# Side-chain swaps in a minibinder against the ribonuclease P protein component

The starting design was an 89-residue minibinder that laid two helices against the ribonuclease P protein component from Spirochaetales. All structures and binding outcomes described here were computed, not measured.

Target sequence: MGTDLVRTGRFTREERIKRSADIQNLFKTGKRVGVSGAKMFVLPNNTDKNRIAFTLPRGYGNAVERNRSKRVSREAYRYFKAFLNTGYDMIFLVYPGNDSFRTRCAQFRYLCQKAGILSL

Starting design: SLKERIMKLFFLVAEVWFQTRQGIKKAEREGKKENAEKLIEILKEVNEAGLGIVDIIKNGKLSKEERIEKIKEIRKVEKRLNKELQALL

In silico complex, binder last:
């Protein structure tokens, strides 16, 4: 399997945390790391794959703003996924602020490093 | 340091990668097929540059000098691709 960098491929169903119970457990029990404008919650999942959820707080903005922010977060994940240790469930929570891709990548990279899942 | 150079290059390639992907979506939405095709070719090369960075990080057989040489090569590719991208935006 190539990385998303090679395939320009999809963020697959297997990479999504879909169950509400799994998301709530991750919020409750996951390792919590923070940076200006964003947080990450991380929990080992006992598999060889990563799963991620992209979240925004209540009141983030309207539907258009929320969809754009999640898209930027997904693109950042797609770019970074080749550089992450595998076997983790993650929540990437982003607060209102600078929504540029450059900023989102910097936030994501820093949070992954602090959580100990960045292989760079 | 070597680590700082790799990270700087990583973010430079990330920006070209992102803008190219957004440009493809825009060109397709606007019916500009020729521009979309050119951007897709840029995206393929940007993806290869990203894989090159992964190799620099993960390939334990590379000497420090080989890593530096590869960084320089990828930087040249990134600069060319960024220039081509900006001409299409």
């Amino acid at each position: 399997m190539g990385t998303d960098l090679v395939r320009t491929g999809r963020f697959t169903r297997e990479e999504r945390i879909k169950r509400s119970a799994d998301i709530q457990n991750l919020f409750k029990t996951g390792k919590r790391v923070g940076v200006s404008g964003a947080k990450m919650f991380v929990l080992p999942n006992n598999t060889d794959k990563n799963r991620i959820a992209f979240t925004l707080p209540r009141g983030y903005g309207n539907a258009v703003e929320r969809n754009r922010s999640k898209r930027v977060s997904r693109e950042a994940y797609r770019y970074f996924k080749a550089f992450l240790n595998t076997g983790y469930d993650m929540i990437f929570l982003v607060y209102p602020g600078n929504d540029s891709f450059r900023t989102r990548c910097a936030q994501f990279r820093y949070l992954c490093q602090k959580a100990g899942i960045l292989s760079l | 340091s070597l680590k700082e150079r790799i990270m700087k290059l990583f973010f430079l390639v990330a920006e070209v990668w992102f803008q190219t992907r957004q440009g493809i979506k825009k060109a397709e939405r606007e019916g500009k097929k020729e521009n979309a095709e050119k951007l897709i070719e840029i995206l393929k090369e940007v993806n290869e540059a990203g894989l090159g960075i992964v190799d620099i990080i993960k390939n334990g057989k590379l000497s420090k000098e080989e890593r530096i040489e590869k960084i320089k090569e990828i930087r040249k590719v990134e600069k060319r691709l960024n220039k081509e991208l900006q001409a299409l935006l």

Binder helix 1 supplied most of the interface. Its Phe10, Val13, Ala14 and Trp17 gathered around target Tyr79, while its Phe11 lay against target Phe80, Cys105, Ala106 and Arg109. Binder Phe18 met target Glu75 and Phe101, and binder Arg21 formed a salt bridge with that glutamate. From helix 2, binder Ile53, Val54 and Ile57 covered target Phe83.

## Candidate 1: K58M

Binding to the target under K58M was predicted to be impaired. Binder Lys58, on helix 2, had donated a hydrogen bond to the backbone of target Ala82, which a methionine side chain cannot do. That may explain the decline, although the candidate could not be placed reliably on the target.

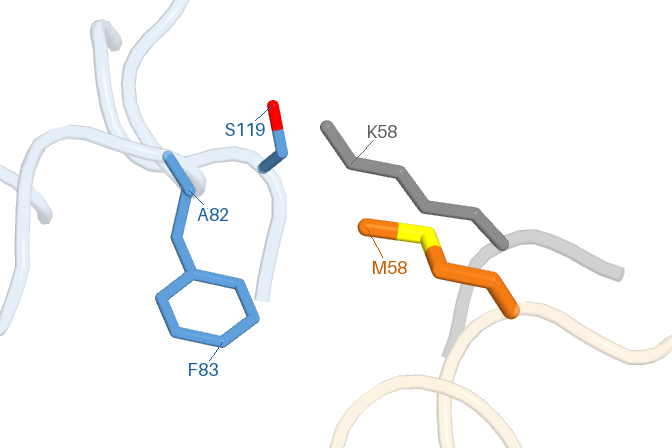
K58M beside target Ala82, Phe83 and Ser119, with the old side chain gray, the new one orange and target residues blue. Each close-up shows one of several predicted models, with close polar atoms joined by dashes; the description keeps to bonds found in a majority of the models.

## Candidate 2: I57L

Predicted binding after I57L was on par with that of the best design so far, still the starting design. Binder Ile57 had touched target Phe83 and Leu120, whereas leucine kept only Leu120. A similar hydrophobic side chain apparently sufficed, but the swap was not kept.

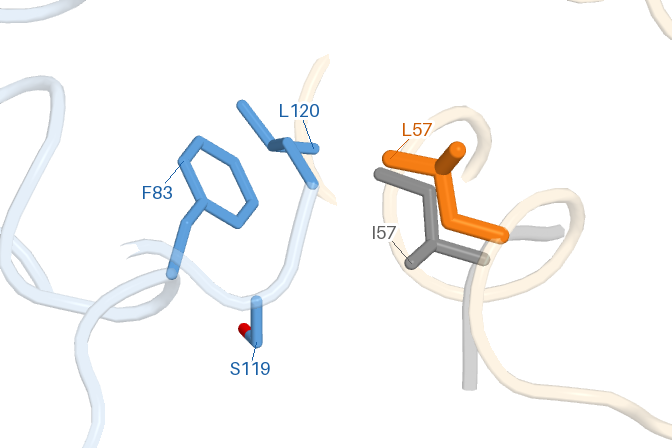
I57L with target Phe83, Ser119 and Leu120.

## Candidate 3: W17M

The computed verdict on W17M was reduced binding. Binder Trp17 had spanned target Glu75, Arg78, Tyr79 and Phe101, but methionine reached only Tyr79. The pose shifted: binder Phe10 and Ala14 lost their backbone hydrogen bonds to target Tyr79, while binder Lys3 gained packing and a hydrogen bond with target Leu120. The broad indole ring probably helped seat helix 1.

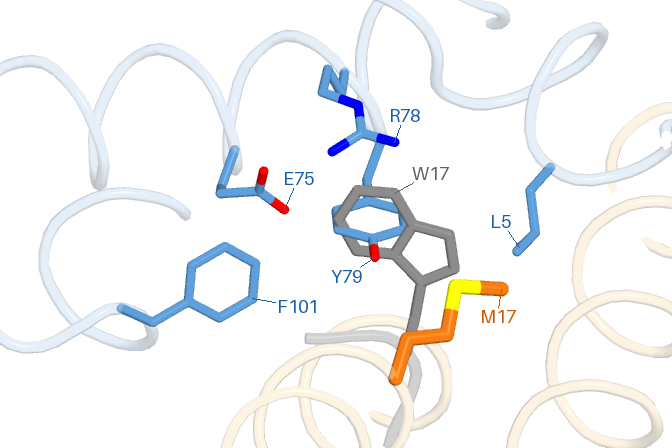
W17M with target Glu75, Arg78, Tyr79 and Phe101.

## Candidate 4: F18E and L43S

With F18E and L43S in the binder, predicted binding worsened greatly, and no dependable pose emerged. Binder Phe18 had rested on target Glu75 and Phe101, where a glutamate might be repelled. Binder Leu43 had no stable target contact, though serine could have destabilized helix 2. The two effects could not be separated.

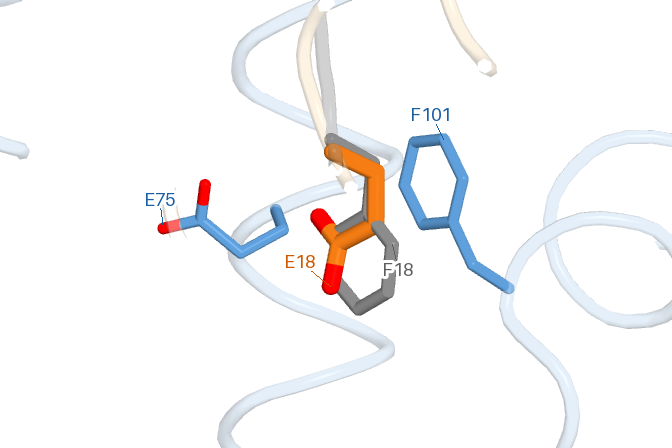
F18E laid onto the earlier design's pose, with target Glu75 and Phe101.

## Candidate 5: E15Q

Modelled binding under E15Q was preserved, and the swap was not adopted. Binder Glu15, on helix 1, only grazed target Phe101 and Arg102, as did the neutral glutamine. Binder Trp17 lost its contact with target Glu75 at no evident cost.

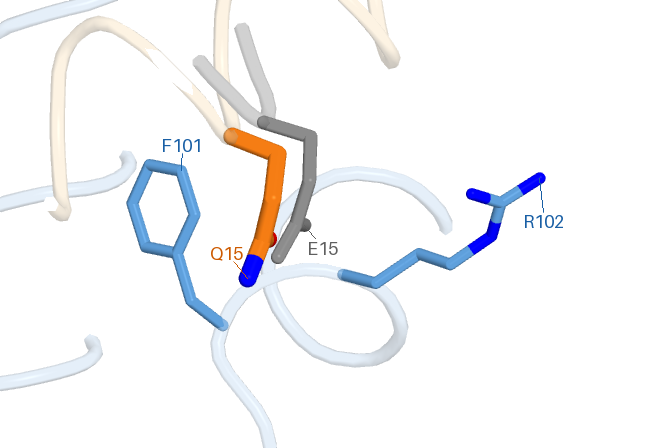
E15Q near target Phe101 and Arg102.

## Candidate 6: K3I and E15Y

Predicted binding after K3I and E15Y was far worse than that of the best design so far. Binder Lys3 had made no lasting target contact, and binder Glu15 had been peripheral. Both swaps removed a charge from helix 1, but the candidate's placement was uncertain, and the contacts did not explain the drop.

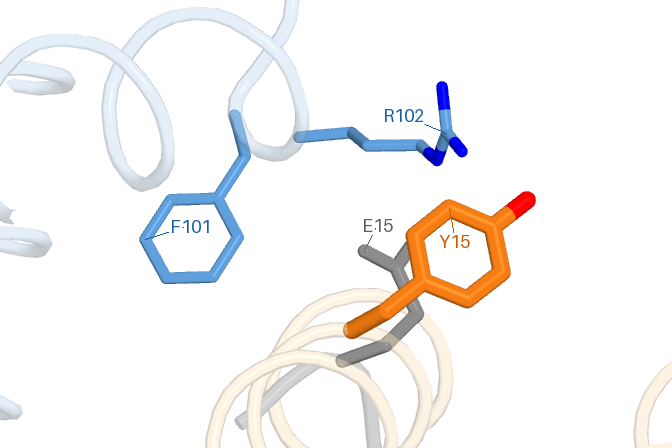
E15Y near target Phe101 and Arg102.

## Candidate 7: E15D

The computed verdict on E15D was unchanged binding. The shorter aspartate formed a salt bridge with target Arg102, which binder Glu15 had merely brushed. Exposed charge pairs often gain little over their interactions with water, which may have applied here. The binder kept Glu15.

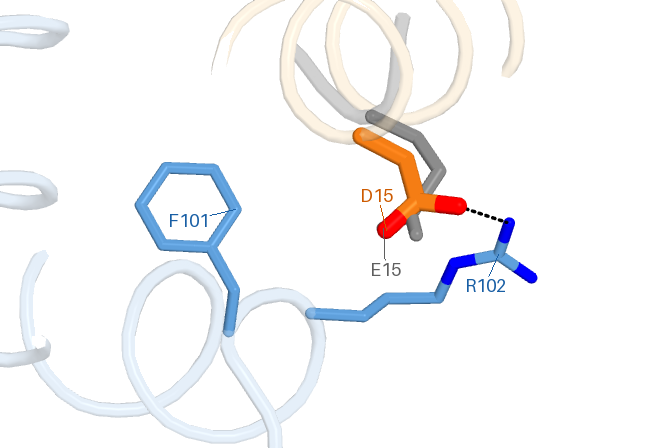
E15D near target Phe101 and Arg102.

## Candidate 8: W17R

With W17R in the binder, predicted binding fell sharply, leaving no trustworthy pose. Arginine removed the ring that had covered target Tyr79 and Phe101 and could have brought positive charge near target Arg78. Together with W17M, this suggested a need for a large aromatic surface.

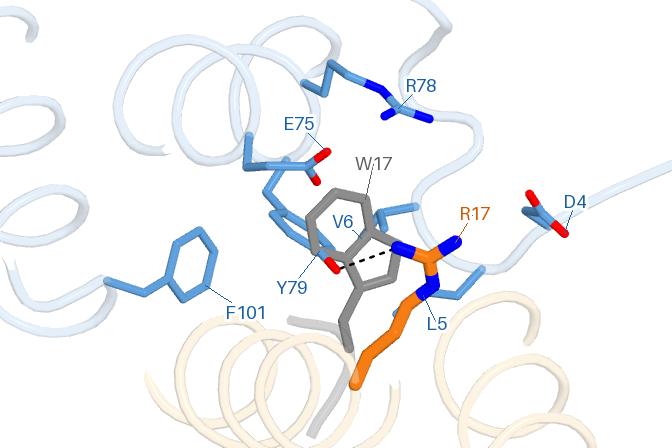
W17R with target Glu75, Arg78, Tyr79 and Phe101.

## Candidate 9: F18V

Binding under F18V was predicted to be impaired, and the binder's placement was uncertain. Valine is probably too short to cover target Glu75 and Phe101 as binder Phe18 had, and its branching next to the backbone suits a helix less well.

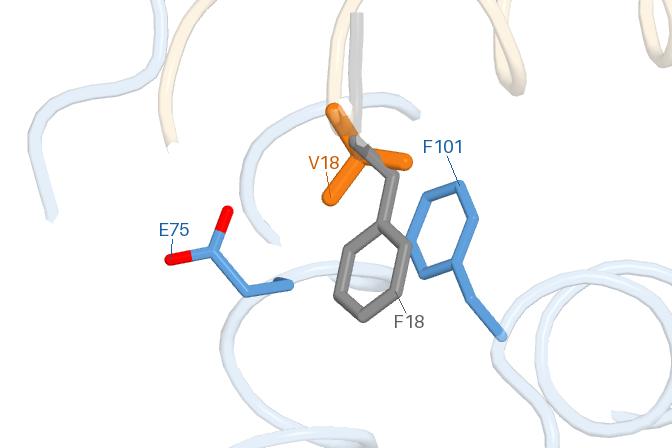
F18V with target Glu75 and Phe101.

## Candidate 10: L51F

Modelled binding after L51F was about level with that of the best design so far. Binder Leu51, on helix 2, skimmed target Thr3 and Val6, and phenylalanine skimmed target Met1, Gly2, Leu5 and Val6. The extra bulk found no firm seat on this N-terminal stretch and was not kept.

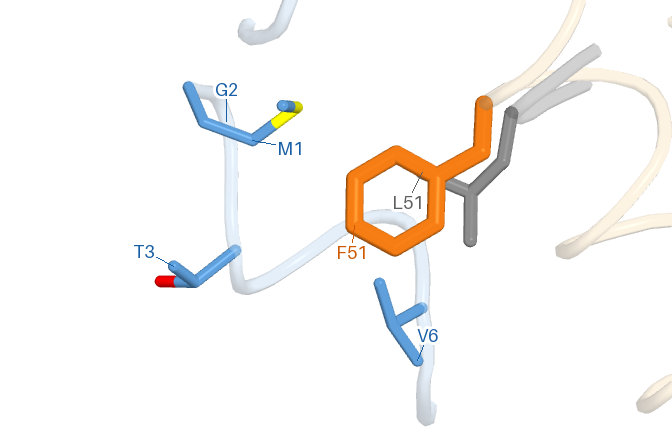
L51F near target Met1, Gly2, Thr3 and Val6.

## Candidate 11: R21Y

The computed verdict on R21Y was greatly reduced binding, with no reliable pose. Tyrosine cannot replace the salt bridge from binder Arg21 to target Glu75. That pairing seemed to outweigh any repulsion from nearby target Arg78.

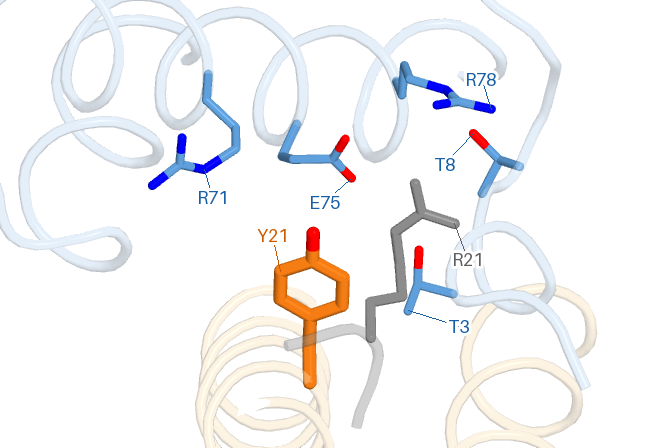
R21Y with target Arg71, Glu75 and Arg78.

## Candidate 12: F18Y

With F18Y in the binder, predicted binding improved, and this candidate became the best design so far. Tyrosine lay against target Glu75 and Phe101 just as phenylalanine had. It preserved the aromatic ring, but the contacts did not reveal why the added hydroxyl helped.

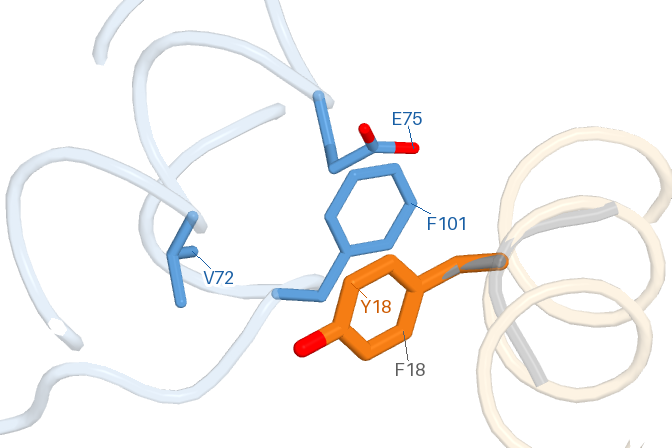
F18Y with target Val72, Glu75 and Phe101.

## Candidate 13: G50I

Binding under G50I was predicted to improve, and the swap was carried forward alongside F18Y. Binder Gly50 had made no consistent target contact, whereas isoleucine reached target Tyr79 and Phe83. It probably filled a hydrophobic gap, and replacing a flexible glycine may also have steadied helix 2.

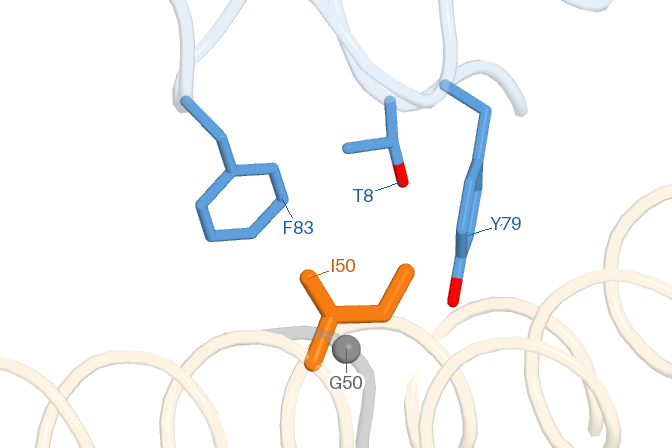
G50I with target Thr8, Tyr79 and Phe83.

## Candidate 14: K58M

Predicted binding after K58M, now on top of F18Y and G50I, was far worse than that of the best design so far. Here binder Lys58 only brushed target Ser119, and methionine held no stable contact. Binder Ile50 lost target Phe83, while binder Leu51 gained target Leu5. The cost may have been indirect, since the lysine's own faint contact did not account for it.

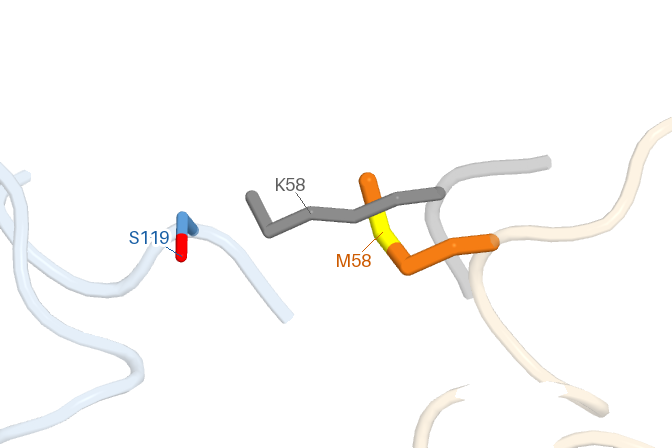
K58M near target Ser119.

## Candidate 15: R21E

The computed verdict on R21E was much weaker binding, and the candidate had no credible pose. Reversing the charge of binder Arg21 would have set an acid opposite target Glu75. As with R21Y, losing the salt bridge was the likely cause.

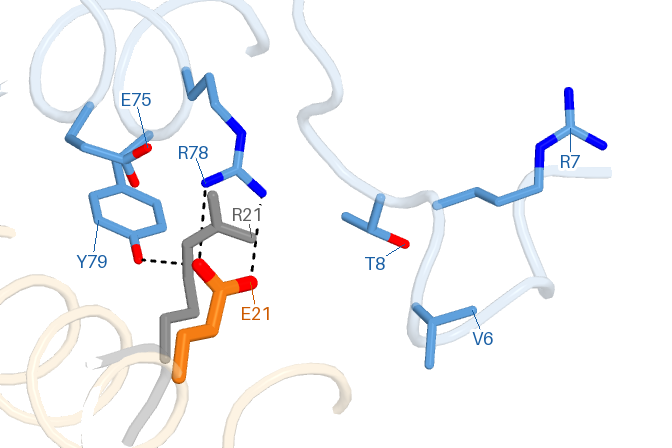
R21E with target Glu75, Arg78 and Tyr79.

## Candidate 16: V54R

With V54R in the binder, predicted binding improved, and the swap was kept. Arginine rested on target Phe83 as valine had, and binder Lys44 gained a contact with target Val6. Arginine can lay its long side chain along a ring while leaving its charge in water, which may have suited this spot.

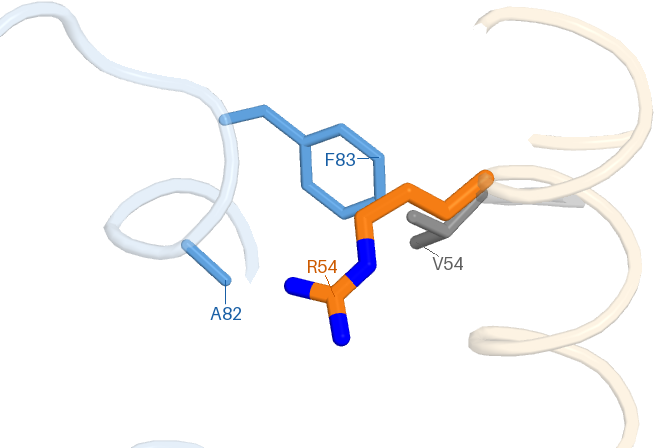
V54R with target Ala82 and Phe83.

## Candidate 17: A14L

Modelled binding under A14L was severely impaired. Leucine retained binder Ala14's packing and backbone hydrogen bond with target Tyr79 and also reached target Phe101 and Cys105, but binder Phe11 lost target Phe80. The larger side chain probably crowded a closely fitted part of the interface, and alanine stayed.

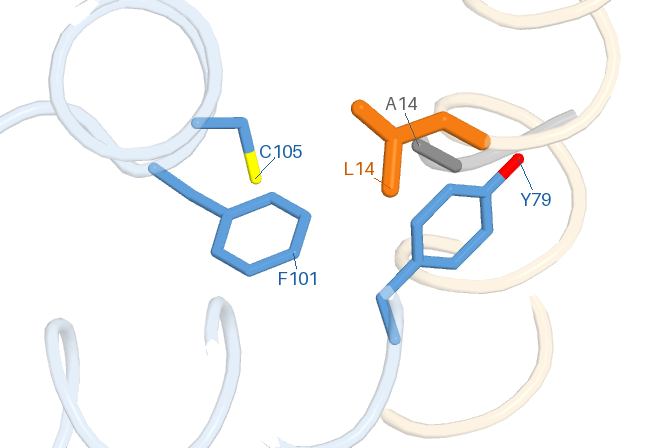
A14L with target Tyr79, Phe101 and Cys105.

## Candidate 18: M7I and F10M

Predicted binding after M7I and F10M was better than that of the best design so far, and both swaps were kept. Binder Ile7 met target Arg109 and Leu120 as methionine had. Binder Met10 retained the backbone hydrogen bond to target Tyr79 and the packing on Phe83, but gave up packing on target Tyr79, Phe80 and Leu120.

Elsewhere, binder Lys3, Ala14 and Ile53 picked up target Leu120, Phe101 and Phe83, respectively, while binder Lys44 lost target Val6. The helices may have settled more snugly, but neither swap could be credited alone.

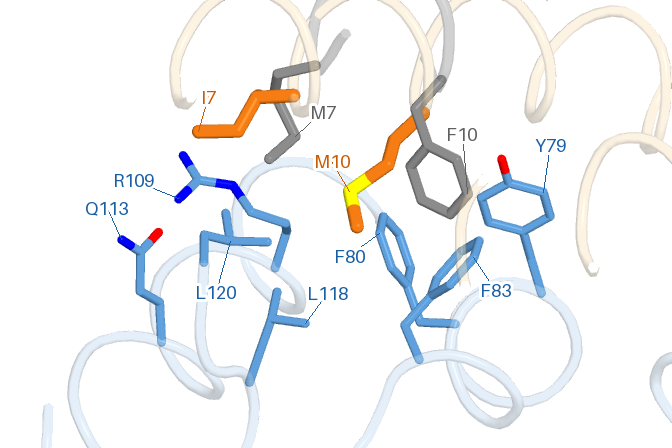
M7I and F10M with target Tyr79, Phe80, Phe83, Arg109 and Leu120.

## What this target wants from a binder

Candidate 18 was the best design overall, combining M7I, F10M, F18Y, G50I and V54R. Its predicted binding was far better than that of the starting design, and its interface was modelled with confidence.

Final design: SLKERIIKLMFLVAEVWYQTRQGIKKAEREGKKENAEKLIEILKEVNEAILGIRDIIKNGKLSKEERIEKIKEIRKVEKRLNKELQALL

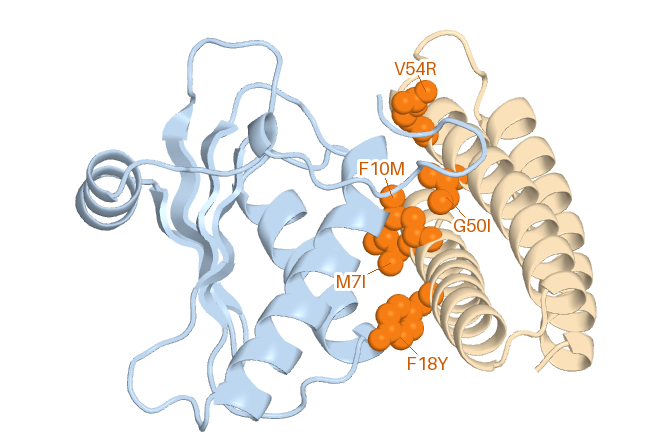
The whole final complex, with the target pale blue, the binder pale orange and side chains that differ from the start as orange spheres.

On binder helix 1, the predictions favored a broad aromatic ring at 17 over target Tyr79 and Phe101, tyrosine at 18, a positive charge at 21 opposite target Glu75, and a small residue at 14. Binder Ile7 and Met10 were favored as a pair. Binder Phe11 covered the patch around target Phe80 but was never varied.

On helix 2, the predictions favored surrounding target Phe83 with hydrophobic side chains at binder positions 50 and 57, arginine at 54 and lysine at 58, alongside the untested Ile53. In the final model, binder Lys58 hydrogen-bonded to target Asn85 and the backbone of target Phe83.

Single swaps at binder positions 15 and 51 made little predicted difference. The computed results argued against removing the rings at 17 or 18, replacing the basic residues at 21 or 58, or putting a side chain as bulky as leucine at 14.